Shaping a nanobody against a bacterial plasmid stabilization protein

The surface that this nanobody covered on its target, a bacterial plasmid stabilization protein, ran from the N-terminal strand across the helices that follow it and out to a neighboring loop and strand. It mixed hydrophobic side chains with charged ones. All structures and binding effects described here were predicted by computer, and none was measured at the bench.

Target sequence: MVRLSRRAEKALLVLDARLQERVKEAIRELAGSPLSGKKLKGQFEGLRSYRLGPLRIVYRFTKDWLEVAFVDYRKDVYR

Starting nanobody: QVQLQESGGGLVQPGGSLTLSCAASGYGASKLTGGWFRQAPGKENEGVAAISSSGSRTTYADSVKGRFTISRDNAKDTVYLRMNSLKPEDTAIYYCASSRDLILSRLFYDYWGQGTQVTVSS

Residues are numbered sequentially along each chain, without an antibody numbering scheme. Most of the nanobody's contacts came from its CDR3 loop, with a few from CDR2. Each candidate was made from the working design, the best found so far, and compared with it.

The first candidate carried L107Y. In CDR3, Leu107 lay against the target's Leu12 and Leu13, and its backbone formed a hydrogen bond with the target's Lys24. The candidate scored far below the starting design. No reliable binding arrangement emerged, perhaps because a long, polar-tipped ring could not fit this hydrophobic patch on the helix.

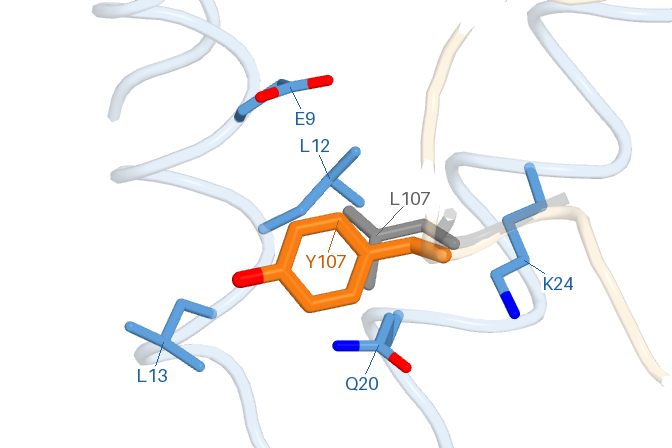
L107Y is shown with the old side chain in gray, the new one in orange and target residues, including Leu12, Leu13 and Lys24, in blue. In every panel, a dashed line is a polar contact in that particular model; some don't hold up in repeat predictions, and the text doesn't count them.

S105R replaced a CDR3 serine that was hydrogen-bonded to the target's Glu9. Its score fell far below the working design's, and the nanobody could not be placed with confidence. Arginine can pair with glutamate, but here it probably lacked room.

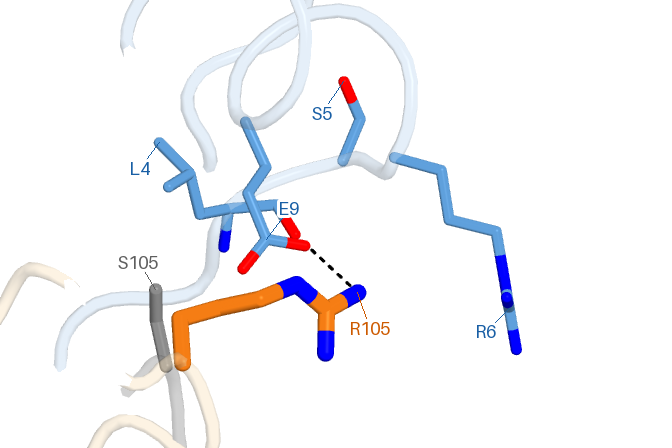
S105R is shown near the target's Leu4, Arg6 and Glu9.

T33S altered a CDR1 threonine that had no consistent contact with the target. The two designs scored about level. Serine made no lasting contact either, so the lost methyl group seemed to matter little, and threonine stayed.

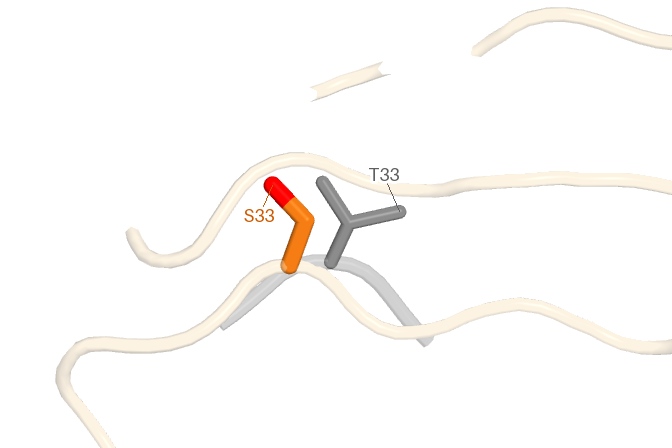
T33S is shown with no target residue close enough to be drawn.

T58L+I103V changed two loops at once. Thr58 in CDR2 only grazed the target's Met1, while Ile103 in CDR3 rested on the target's Val2. This pair scored above the working design and was carried forward. Leu58 still only brushed Met1, and Val103 kept the contact with Val2. These contacts did not explain the gain, and neither replacement could be credited alone.

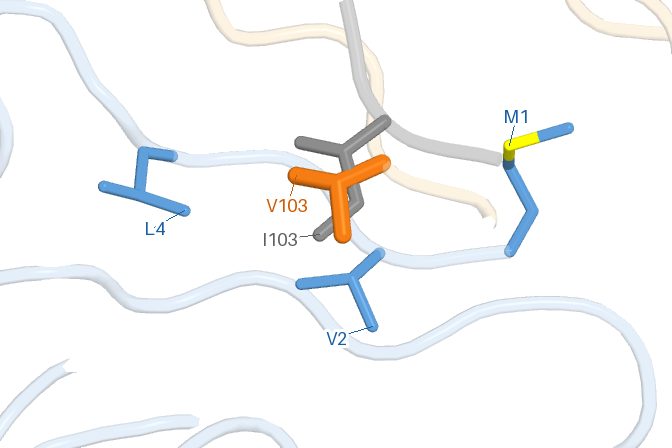
I103V is shown beside the target's Met1, Val2 and Leu4.

D101W removed a CDR3 aspartate that lay against the target's Arg28 and formed a salt bridge with it. The result was a score far below the working design, with no dependable model of the complex. Tryptophan gave up the negative charge and added a bulky ring, and either change could have disrupted the fit.

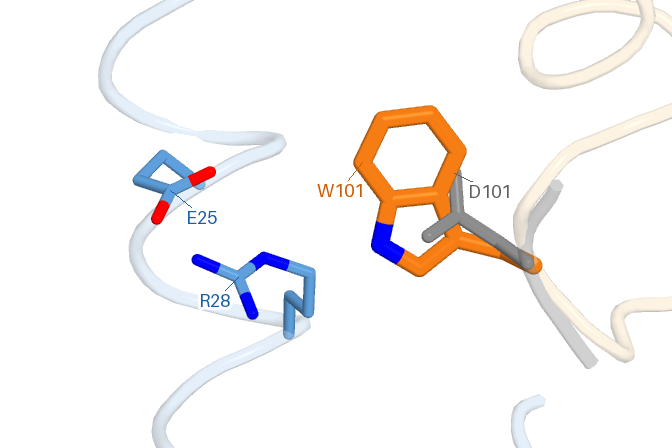
D101W is shown with the target's Glu25 and Arg28.

L107V shortened the leucine that by now touched the target's Glu9, Leu12 and Leu13 and bonded through its backbone to Lys24. Scoring above its parent, this candidate became the working design. Val107 kept Leu12, Leu13 and the Lys24 bond and reached the target's Gln20, while the backbone of the nanobody's Arg106 gained a hydrogen bond to Glu9. A compact hydrophobic side chain may have let the loop settle closer to the helix, which would also fit the result with tyrosine.

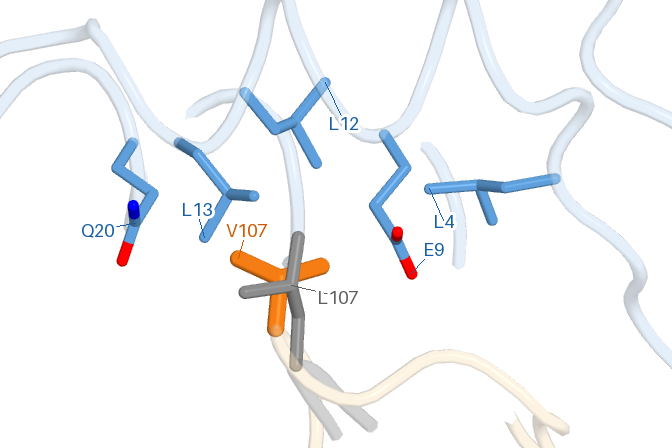
L107V is shown among the target's Glu9, Leu12, Leu13 and Gln20.

V103L+F108V enlarged one CDR3 side chain and shrank another. Val103 touched the target's Val2, and Phe108 nestled against the target's Leu4, Ile27 and Lys24. The combination scored far below the working design and yielded no trustworthy placement. Valine may have left the phenylalanine's site underfilled, but Leu103 could equally have contributed.

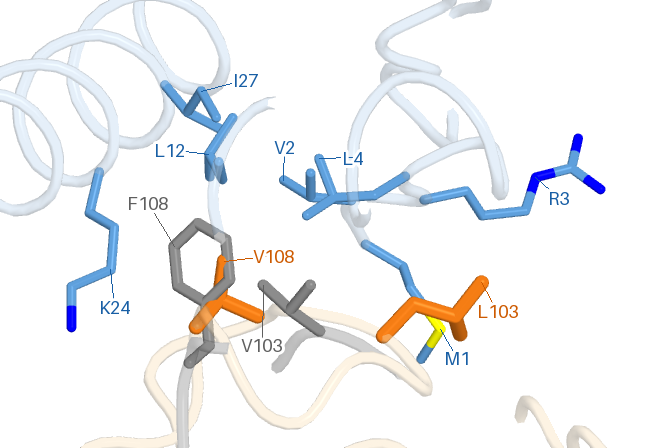
V103L+F108V is shown with target residues including Val2, Leu4, Lys24 and Ile27.

D101E lengthened the aspartate paired with the target's Arg28 by one carbon and kept its charge. It scored far below the working design. Glu101 still touched Arg28 and still formed the salt bridge, so the contacts offered no explanation. Together with the tryptophan result, this suggested that the position needed aspartate's short reach, and that charge alone was insufficient.

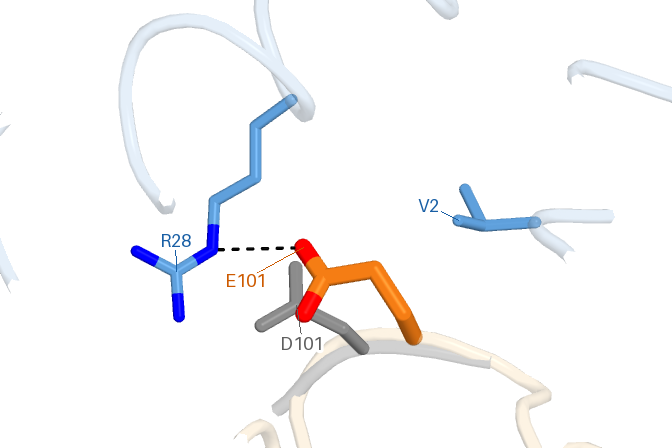
D101E is shown near the target's Val2 and Arg28.

L104F put an aromatic ring in place of a CDR3 leucine that had only a glancing contact with the target's Val2. The candidate came in above the working design and took its place. Phe104 formed a backbone-to-backbone hydrogen bond with Val2. Elsewhere, the nanobody's Thr59 gained contact with the target's Trp65, Arg106 with Glu9, and Val107 with Lys24. Since the new bond involved only main-chain atoms, the ring probably helped indirectly, by favoring a loop shape that lined up with the target's strand.

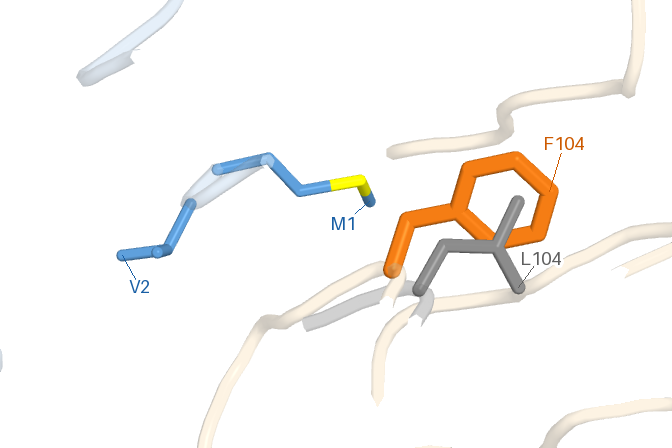
L104F is shown beside the target's Met1 and Val2.

F104G then removed the side chain from this residue, whose backbone was bonded to the target's Val2. The score dropped far below that of the working design. Gly104 hardly reached Val2, and the Thr59 contact with Trp65 and the Arg106 packing against Glu9 both disappeared. New salt bridges, from the nanobody's Glu44 to the target's Arg6 and from its Arg100 to the target's Glu25, did not compensate. Glycine can make the same backbone bond, but its flexibility likely left the loop less well aligned.

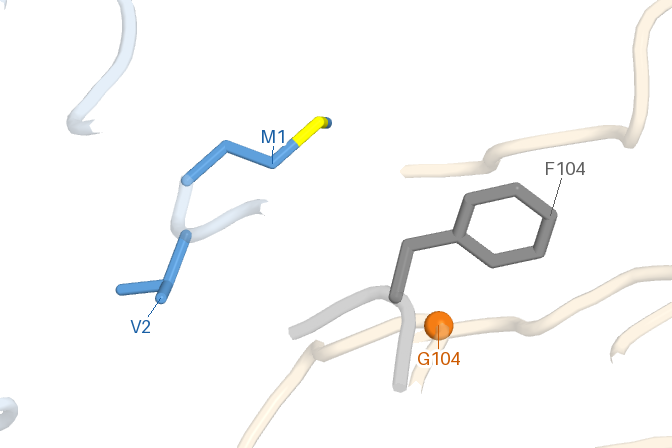
F104G is shown with the target's Met1 and Val2.

L102R introduced a charge into CDR3 where Leu102 leaned on the target's Met1 and, in the working design, shared a backbone hydrogen bond with Val2. This candidate scored below the working design. Arg102 preserved both interactions, and the nanobody's Arg57 gained a salt bridge with the target's Asp64, but Thr59 lost touch with Met1. A long, charged side chain may have been a poorer neighbor for methionine than leucine was.

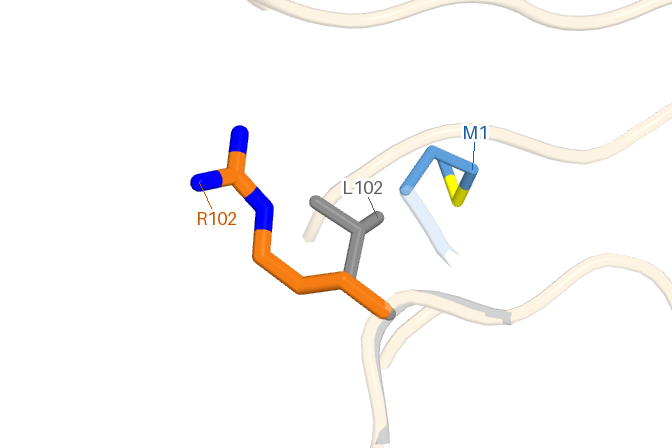
L102R is shown next to the target's Met1.

D101W+F108I replaced both the aspartate bridging to the target's Arg28 and the phenylalanine lying against Leu4, Lys24 and Ile27. Far below the working design was where this pair scored, and its position on the target remained uncertain. D101W alone had done the same to an earlier design, so little could be learned about Ile108.

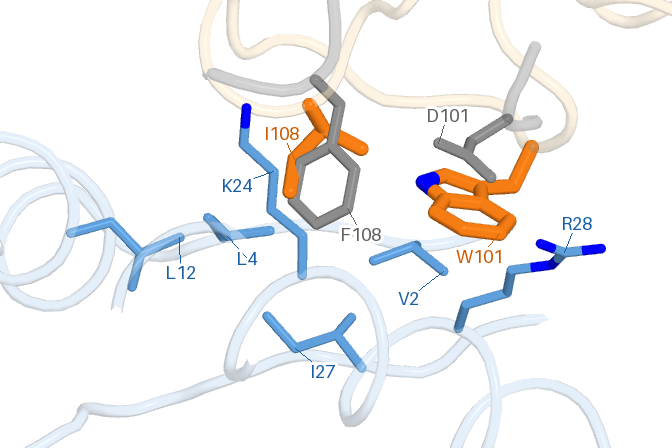
D101W+F108I is shown with target residues including Leu4, Lys24, Ile27 and Arg28.

F108W enlarged the ring that met the target's Leu4, Lys24 and Ile27. The candidate scored far below the working design. Trp108 retained all three partners and added Leu12, while the nanobody's Glu44 formed a salt bridge with the target's Arg6. The drop was not evident from these contacts, though the larger ring may have strained a site that phenylalanine already filled.

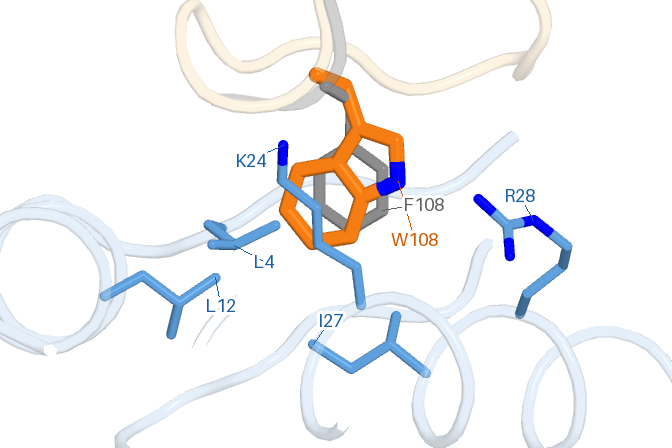
F108W is shown among the target's Leu4, Leu12, Lys24 and Ile27.

S105R was tried again in the updated design, where Ser105 touched the target's Leu4 as well as hydrogen-bonding to Glu9. It landed far below the working design, once more without a credible binding arrangement. The same result in two backgrounds strengthened the inference that this spot had room only for a small residue.

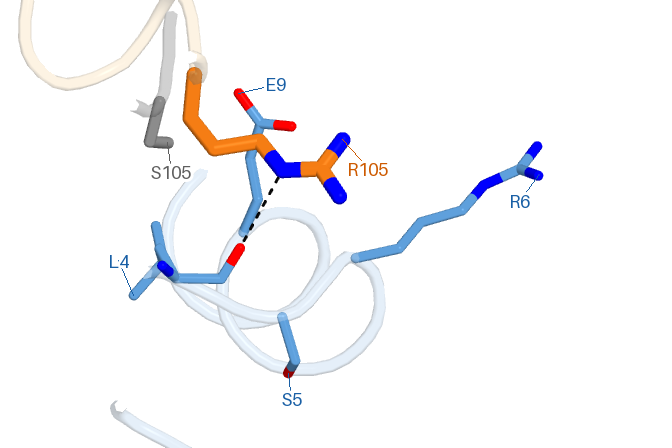
S105R is shown with the target's Leu4, Ser5, Arg6 and Glu9.

L102F exchanged the leucine that touched the target's Met1 and bonded to Val2 for a larger hydrophobic residue. Its score was far below the working design's. Phe102 stayed against Met1 but lost the backbone bond, and Thr59 lost contact with the target's Trp65. The rigid ring may have pushed the loop away from the strand, whereas the more flexible arginine had allowed the bond to remain.

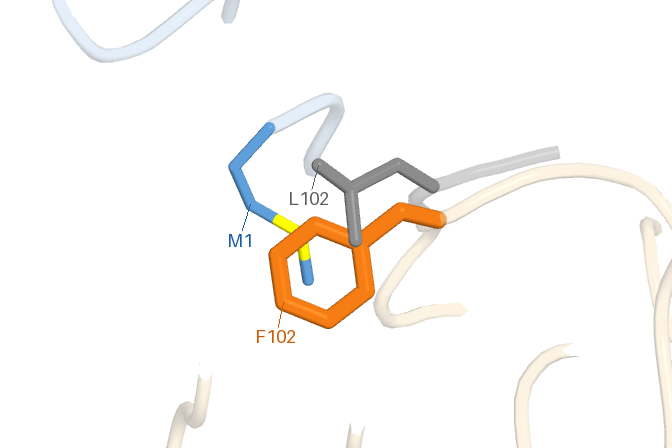
L102F is shown beside the target's Met1.

V107D placed an acid where Val107 contacted the target's Glu9, Leu12, Leu13, Gln20 and Lys24. The candidate scored far below the working design. Asp107 kept only the backbone bond to Lys24, and the nanobody's Arg106 lost both its backbone bond and its packing with Glu9. Aspartate is close to valine in size, so the likely problem was a negative charge beside two leucines and a glutamate.

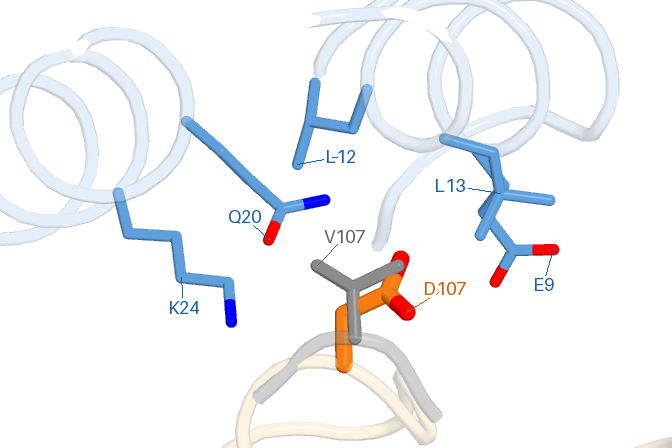
V107D is shown among the target's Glu9, Leu12, Leu13, Gln20 and Lys24.

L102T+F108S made two hydrophobic residues smaller and polar. Leu102 had engaged the target's Met1 and Val2, and Phe108 its Leu4, Lys24 and Ile27. Together the replacements scored far below the working design, and no well-defined complex was predicted. Losing hydrophobic surface at both sites was a plausible cause, but their separate effects were unknown.

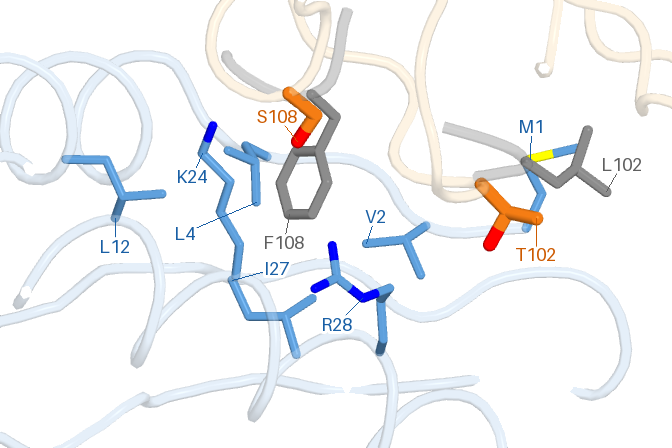
L102T+F108S is shown with target residues including Met1, Val2, Leu4 and Ile27.

L102G stripped away the side chain that lay against the target's Met1, beside the backbone bond to Val2. This scored below the working design. Gly102 merely skimmed Val2, with neither the bond nor the Met1 contact, and Thr59 parted from the target's Trp65. The penalty was milder than with phenylalanine, suggesting that a gap here was easier to tolerate than an ill-fitting ring.

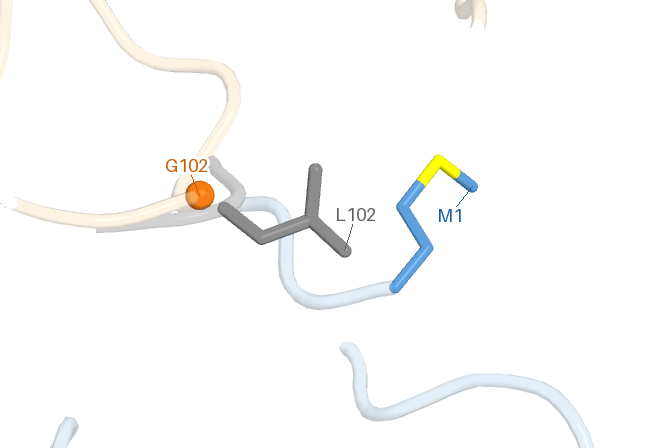
L102G is shown near the target's Met1.

The best design overall carried T58L+I103V+L104F+L107V. It scored far above the starting nanobody, and its interface was predicted with confidence.

Final nanobody: QVQLQESGGGLVQPGGSLTLSCAASGYGASKLTGGWFRQAPGKENEGVAAISSSGSRLTYADSVKGRFTISRDNAKDTVYLRMNSLKPEDTAIYYCASSRDLVFSRVFYDYWGQGTQVTVSS

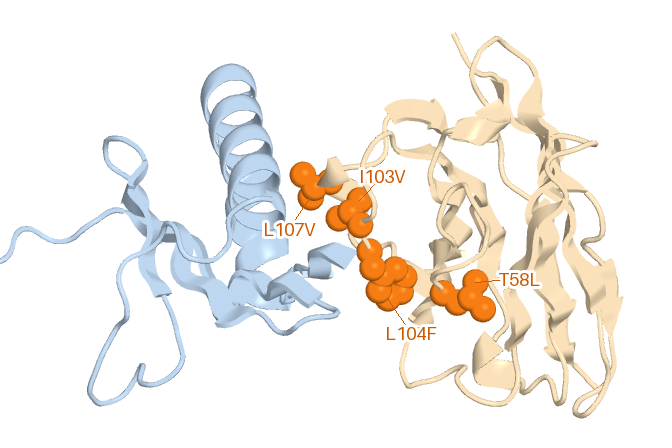
The whole final complex is shown with the target in pale blue, the nanobody in pale orange and the side chains that differ from the start as orange spheres.

Against this target, the predictions favored a CDR3 that followed the N-terminal strand and fitted closely against the helices. Along the strand, they preferred a medium-sized hydrophobic leucine at nanobody position 102 against the target's Met1 and an aromatic phenylalanine at 104, both sharing backbone bonds with Val2. Val103 lay between them, although its benefit was never separated from that of Leu58. At the helices, they favored a short acidic Asp101 for the target's Arg28, a small polar Ser105 for Glu9, a compact hydrophobic Val107 for Leu12 and Leu13, and the single ring of Phe108 for Leu4, Lys24 and Ile27. The nanobody's Arg106 added a salt bridge to Glu9, and CDR2 supported the interface through Arg57 at the target's Asp64 backbone and Thr59 at Met1, Arg3 and Trp65.

The predictions disfavored larger side chains at 101, 105 and 108, a ring at 102 or 107, arginine at 102, aspartate at 107, and glycine at 102 or 104. Extra salt bridges elsewhere did not make up for these changes, and predicted binding was best when each CDR3 side chain matched its site in both size and chemistry.